# Nanobody design against a Kineococcus peroxiredoxin

The target is a thioredoxin-dependent peroxiredoxin from Kineococcus.

Target sequence: MRELGRHAHDHAQERAPLNLEVGDGFPVPDTVLADQHGDRLALRELWEQGPVLLVCVPAAFSTHCTAELGALAFEIDRFDDAGVQLAALSCDPVPALRAWGEDRVYPFPLLSDFWPHGQVSRALGAFDAELGVAQRLSLLVADGVVRWTLRGQAGAPRSLKAHLAALEV

Starting nanobody sequence: QVQLVESGGALVQPGGSLRLSCAASGFTLRFQRTRWYRQAPGKEREWVAGMEPYNGVTSYEDSVKGRFTISRDDARNTVYLQMNSLKPEDTAVYYCNVKQKEDYWGQGTQVTVSS

Predicted starting complex, target first:
């Protein structure tokens, strides 16, 4: 049976995605988010420029999130050479992301999933409802669908080596 | 279809100034690391200046620091190289560059600094 033309609407109580195990082929919502500068950025705009490694992080300024993003920023040329863009996503409000980005000078957008709270994180199975933050999930997105994932363990940063595996896809 | 088009190269006297432009189509420069390179006759192409995506942080090769300035106009999807206090050794074809999976180059624009 073909489900033609049916789309998720703006239903607040819509059931979680059918596949909580986000993997190859999982659709990424084309949502407009604010970046660390308050500018509106549609997720489609990123993947139309090429593959995007979307790095979900629990909290701006945390030691683990800062270490993870710092390692990626330090090796940005390797992602450039592979034609893979970077973007971070957290449930922090724009002012917090701006302060964090200015402190660390990240060469990629920090996207705010603050309002509606965790909207994108929830759609990707990356929202921690108990703590109200995004989980440590990294997704390689191409043409609006997930091609590869890396889910971090609680209390441990995702390593640069683990993230570099996305470039082999 | 990706295109980079440089313009602004000219013959100038030492001490003069030029502004080079690189207009892009087929991608959005704000999302890309952009670079200027130059190539003098018989030499390898060398990096001159770069700008990081999003934050716009700039960097320069030592011999041009303080004389050259890279900038970006996101609304016009254009990157610039303002060159001041030009010297004969700045004579070269100047190229803008964007790297996605492969390098994309413009056709180059000739800068000649001569009395």
């Amino acid at each position: 049976m073909r489900e033609l033309g049916r789309h998720a609407h703006d239903h607040a109580q819509e059931r979680a995605p059918l596949n909580l195990e986000v993997g190859d082929g999982f659709p990424v919502p084309d949502t407009v988010l604010a970046d660390q500068h308050g500018d509106r950025l549609a997720l489609r705009e990123l993947w139309e420029q090429g593959p995007v490694l979307l790095v979900c992080v629990p909290a701006a300024f945390s030691t683990h999130c800062t270490a993870e993003l710092g390692a990626l920023a330090f090796e940005i040329d390797r992602f450039d050479d592979a034609g893979v863009q970077l973007a971070a996503l957290s449930c922090d409000p724009v002012p917090a992301l701006r302060a964090w980005g200015e402190d660390r000078v990240y060469p990629f957008p920090l996207l705010s999933d603050f309002w509606p709270h965790g909207q994108v994180s929830r759609a990707l199975g990356a929202f921690d409802a108990e703590l109200g933050v995004a989980q440590r999930l990294s997704l390689l997105v191409a043409d609006g669908v997930v091609r590869w994932t890396l889910r971090g363990q609680a209390g441990a940063p995702r390593s640069l080596k683990a993230h570099l595996a996305a470039l082999e896809v | 279809q990706v295109q980079l088009v440089e313009s602004g190269g000219a013959l100038v006297q030492p001490g003069g100034s030029l502004r080079l432009s690189c207009a892009a189509s087929g991608f959005t420069l704000r999302f890309q690391r952009t670079r200027w390179y130059r190539q003098a006759p018989g030499k390898e192409r060398e990096w001159v200046a770069g700008m990081e995506p999003y934050n716009g942080v700039t960097s320069y090769e030592d011999s041009v620091k303080g004389r050259f300035t890279i900038s970006r106009d996101d609304a016009r999807n254009t990157v610039y190289l303002q060159m001041n206090s030009l010297k004969p050794e700045d004579t070269a074809v100047y190229y803008c560059n964007v790297k996605q999976k492969e390098d994309y180059w413009g056709q180059g624009t000739q800068v000649t600094v001569s009395s």

All structures here, and the direction of every change in binding, are computational predictions that no measurement has confirmed.

Round 1. Swapping F to P at position 27, in the binder's CDR1, leaves predicted binding about unchanged. Both residues only graze target Q49, which suggests the aromatic ring contributes little here. The starting design remains the reference, the best design so far and the base for the next swap.

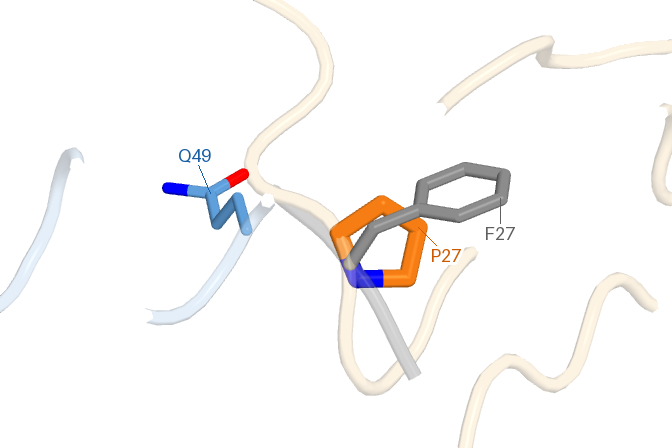
F to P at position 27 beside target Q49, with the old side chain gray, the new one orange and the target blue. In every panel, a dashed line is a polar contact in that particular model; a bond that most other predictions lack is treated as absent in the text.

Round 2. With R to K at position 33 in CDR1 and Q to M at position 100 in CDR3, predicted affinity rises. Binder R33 forms salt bridges with target D77 and D80; lysine keeps the first and rests against D80. Binder Q100 hydrogen-bonds to the backbone of target Q49 and G83, whereas methionine simply lies against Q49. Binder R35 also takes over the salt bridge to target D81 from binder K99. Neither swap can be credited alone, and both enter the new reference.

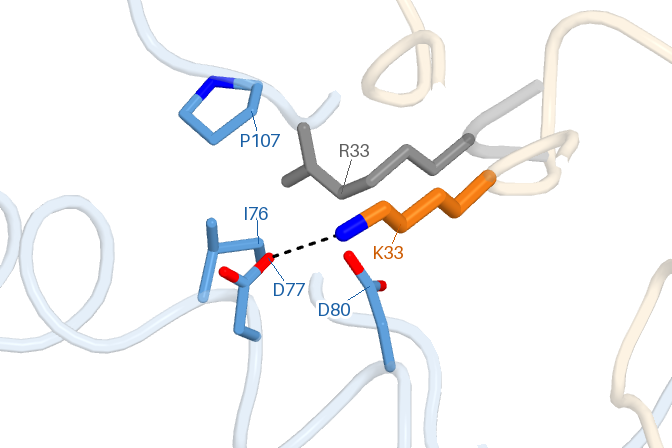
R to K at position 33, with target I76, D77, D80 and P107.

Round 3. The swap of N to S at position 55, in CDR2, is computed to be unfavorable. Asparagine hydrogen-bonds to the backbone of target V105 and lies along the loop from V105 to P107. Serine loses that bond and the contact with target Y106, probably because it is too short. The reference keeps N55.

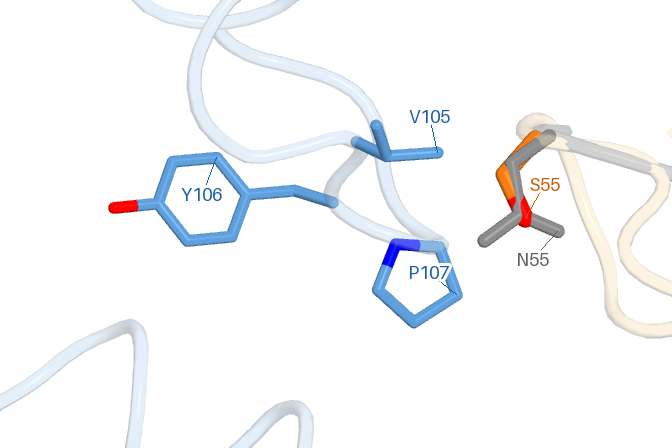
N to S at position 55, with target V105, Y106 and P107.

Round 4. Combining N to D at position 55 with K to S at position 101, in CDR3, gives a large predicted loss. In the reference, binder N55 bonds to the target's V105 backbone, while binder K101 touches target G50 and pairs with D143. The variant cannot be placed reliably, so its contacts are unknown. Aspartate lacks asparagine's side-chain hydrogen-bond donor and serine lacks lysine's charge, so either could be responsible. Neither is kept.

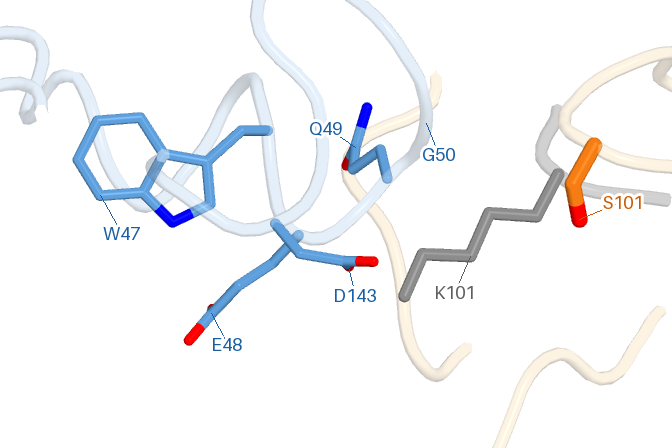
K to S at position 101, laid onto the earlier design's pose, with target W47, E48, Q49, G50 and D143.

Round 5. After F to Y at position 31 in CDR1 and P to D at position 53 in CDR2, predicted affinity falls sharply. Binder F31 nestles among target L41, E45, L46 and Q49, and binder P53 skims target D80 and P107. No dependable binding geometry emerges for the variant. A hydroxyl among the leucines or an acid beside D80 could each be costly. The reference stands.

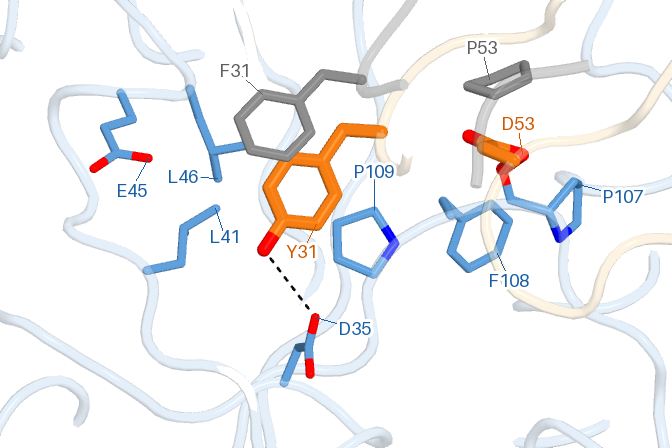
F to Y at position 31 and P to D at position 53, with target L41, E45, L46 and P107 to P109.

Round 6. E to I at position 52 in CDR2, together with K to H at position 99 in CDR3, is computed to be strongly unfavorable. Binder E52 touches target P107 and sits near the like-charged D77, while binder K99 leans on target D81 and bonds to its backbone. The variant's placement is too uncertain to show what replaces these contacts. Losing a positive charge beside the acidic helix may outweigh any relief of repulsion, but the swaps are not tested separately. Both are dropped.

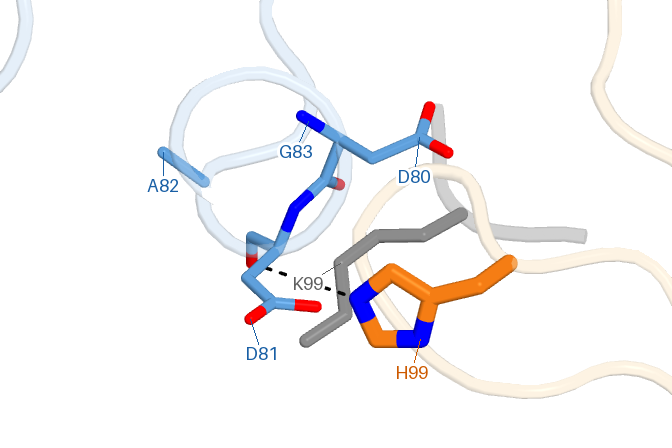
K to H at position 99, with target D80, D81, A82 and G83.

Round 7. Swapping R to K at position 35 in CDR1 and K to R at position 99 is computed to be roughly neutral. The salt bridge from binder position 35 moves from target D81 to D80. Arginine at 99 retains lysine's contacts with target D81 and also reaches G83. Both swaps preserve positive charge, which may be why they are tolerated. The reference does not change.

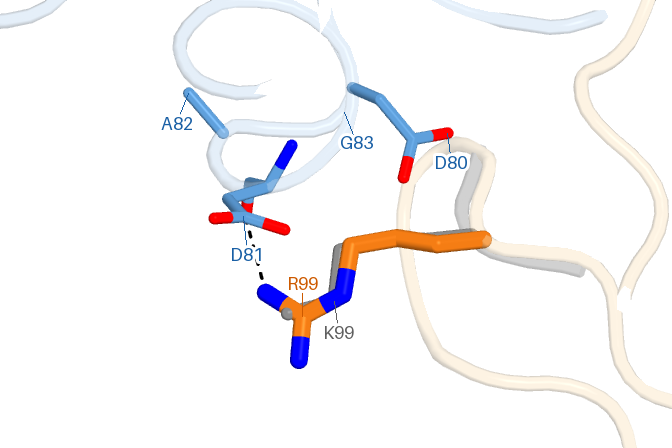
K to R at position 99, with target D80, D81, A82 and G83.

Round 8. With Q to R at position 32, in CDR1, the modelled interface improves. Glutamine hydrogen-bonds to target Q85. Arginine instead bonds to the backbone of target Q49 and G83 and lies against G83 and Q85. Its length and donor-rich tip seem suited to linking backbone carbonyls from separate stretches of the target. New backbone bonds also join binder K33 to target D80 and binder K101 to target D81, while binder K99 loses its bond to D81. This design becomes the reference.

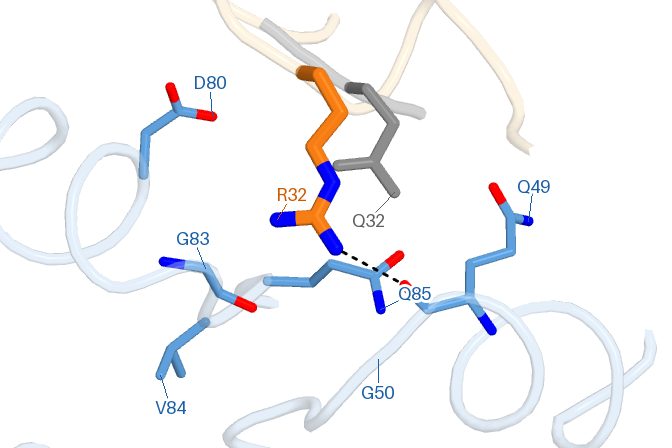
Q to R at position 32, with target Q49, G50, D80, G83, V84 and Q85.

Round 9. Y to S at position 54, in CDR2, greatly reduces predicted binding. Tyrosine hydrogen-bonds to target D35 and spreads across Q36, H37 and P107 to P109. Serine retains only target P107 and F108. A hydroxyl alone appears insufficient: the ring probably supplies both the contact surface and the reach to D35. Y54 stays in the reference.

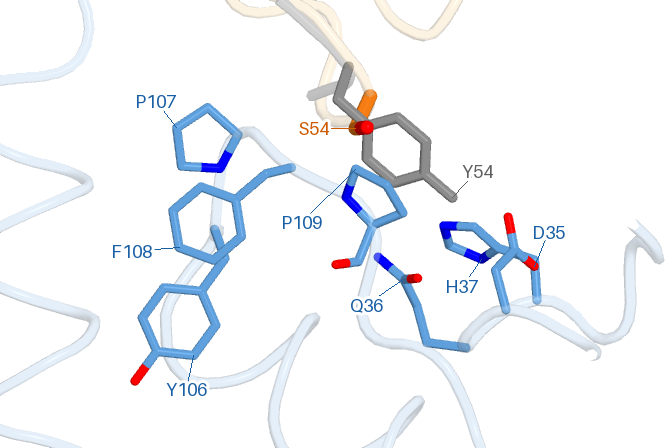
Y to S at position 54, with target D35, Q36, H37 and Y106 to P109.

Round 10. Pairing F to H at position 31 with K to F at position 99 brings a large predicted loss. Binder F31 contacts target L41, L46 and P109, but the more polar histidine holds only L46. Phenylalanine at 99 touches target D81 and A82, offering no charge to complement the aspartate. Poorer hydrophobic contact, lost charge or both may explain the result, and neither swap is carried forward.

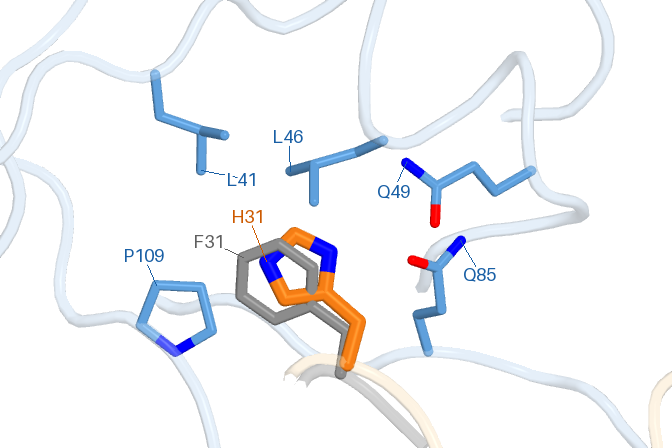
F to H at position 31, with target L41, L46, Q49, Q85 and P109.

Round 11. On swapping K to R at position 33 and P to V at position 53, the modelled interface deteriorates markedly. Arginine regains salt bridges with both target D77 and D80, but the backbone bond to D80 disappears. Valine contacts target P107, whereas proline meets I76. Binder Y54 also loses target P107, and binder K101 its backbone bond to target D81. The loops may settle less well despite the added salt bridging, though neither swap can be singled out. The reference is retained.

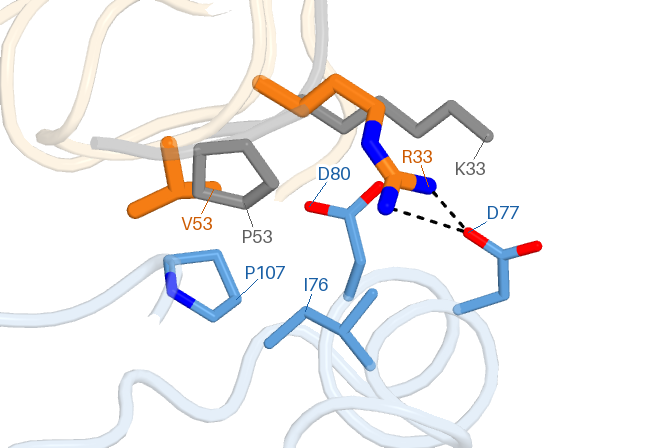
K to R at position 33 and P to V at position 53, with target I76, D77, D80 and P107.

Round 12. K to G at position 101 yields a predicted gain. Glycine gives up lysine's contact with target A82 but preserves the main-chain hydrogen bond to D81, and binder P53 gains contact with target D80. The useful part of position 101 now seems to be its backbone, which glycine may let settle more easily. The swap joins the reference.

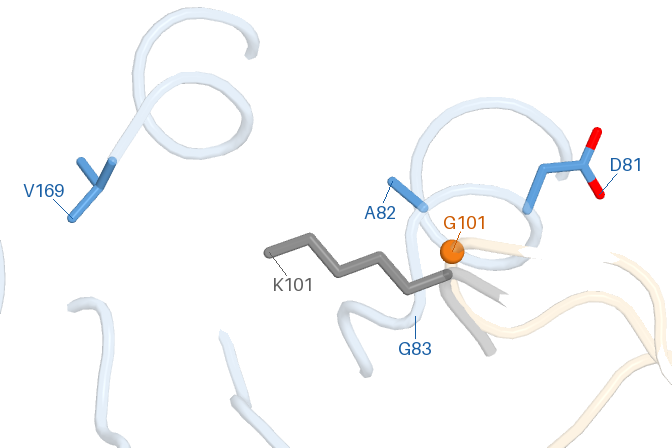
K to G at position 101, with target D81, A82, G83 and V169.

Round 13. Following E to L at position 52, predicted affinity holds about level. Glutamate only brushes target P107, and leucine makes similarly faint contact with target I76, D77 and P107. Neither appears engaged enough for the change in chemistry to matter. The reference keeps E52.

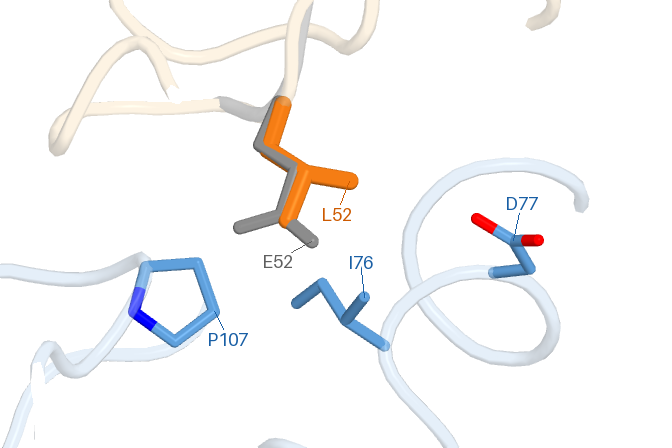
E to L at position 52, with target I76, D77 and P107.

Round 14. The swap of R to S at position 32 is computed to be highly unfavorable. Serine manages a hydrogen bond to target Q49, but loses arginine's bonds to the Q49 and G83 backbone and its contact with G83 and Q85. Since glutamine also does worse than arginine, a long, positively charged donor seems to be what suits this site. R32 remains in the reference.

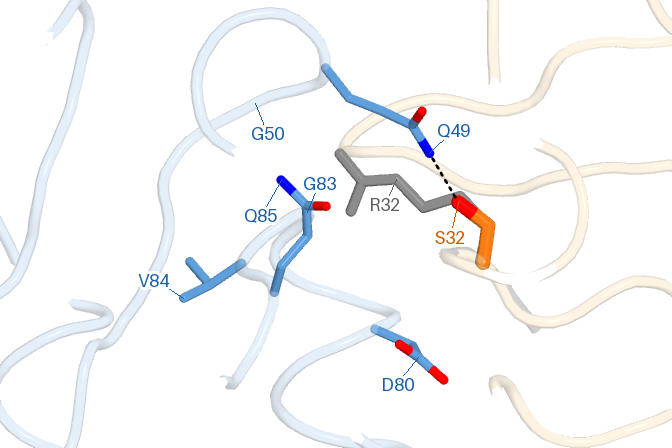
R to S at position 32, with target Q49, G50, D80, G83, V84 and Q85.

Round 15. With K to R at position 99, this time alone, predicted binding is essentially unchanged. Both side chains rest on target D81, and arginine adds a salt bridge to it. The contacts do not explain why that brings no benefit. The reference keeps lysine.

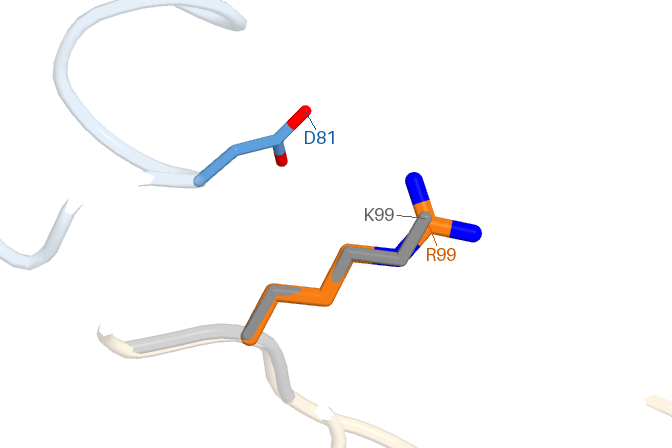
K to R at position 99, with target D81.

Round 16. E to S at position 102, in CDR3, produces no clear predicted gain or loss. Glutamate makes only glancing contact with target D81, and serine has no persistent partner, consistent with a position on the rim of the interface. The swap is not adopted.

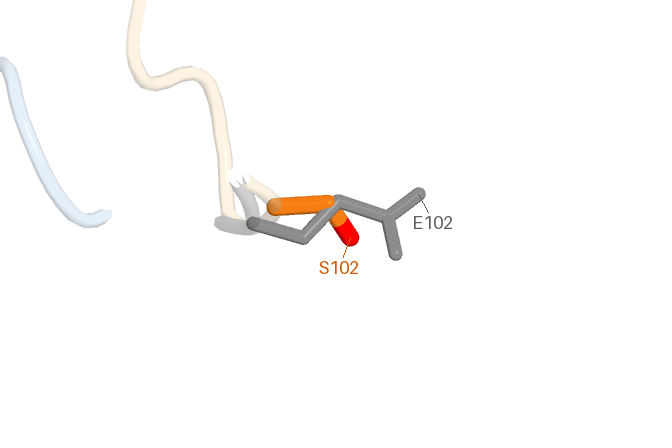
E to S at position 102, with no target residue near enough to draw.

The best design overall is the reference from round 12. It carries Q to R at position 32, R to K at position 33, Q to M at position 100 and K to G at position 101. Its predicted binding is greatly improved over the start, and its interface is modelled with confidence.

Final sequence: QVQLVESGGALVQPGGSLRLSCAASGFTLRFRKTRWYRQAPGKEREWVAGMEPYNGVTSYEDSVKGRFTISRDDARNTVYLQMNSLKPEDTAVYYCNVKMGEDYWGQGTQVTVSS

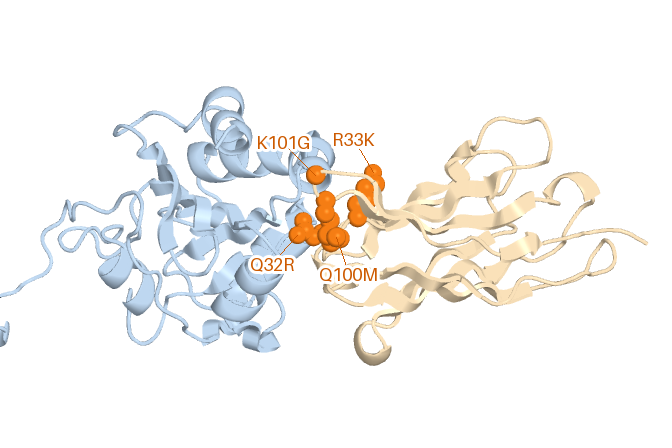
The final complex, with the target pale blue, the binder pale orange and side chains that differ from the start as orange spheres.

In CDR1, the predictions favor arginine at binder position 32, spanning the backbone of target Q49 and G83. Nearby, binder F31 offers a nonpolar ring to target L41 and L46, although it is only ever swapped alongside another residue. Binder T28 bonds to target Q49 and binder R30 pairs with target D39, but neither is varied. In CDR2, the predictions favor tyrosine at 54 to cover target P107 to P109 and reach D35, and asparagine at 55 to bond to the target's V105 backbone.

The target's acidic helix, bearing D77, D80 and D81, is predicted to suit basic side chains at binder positions 33, 35 and 99. Lysine or arginine serves at 99 and apparently at 35, while K33 with P53 fares far better than R33 with V53. Glycine is favored over lysine at binder position 101, where the backbone makes the bond. Binder M100 has no established contribution of its own, and positions 52 and 102 tolerate leucine and serine respectively.

The predictions argue against shortening binder residues 32, 54 or 55 to serine. More tentatively, because the evidence comes from paired swaps, they disfavor polar rings at 31, acids at 53 or 55, and loss of the positive charge at 99. An extra salt bridge is not by itself a reason to expect tighter binding.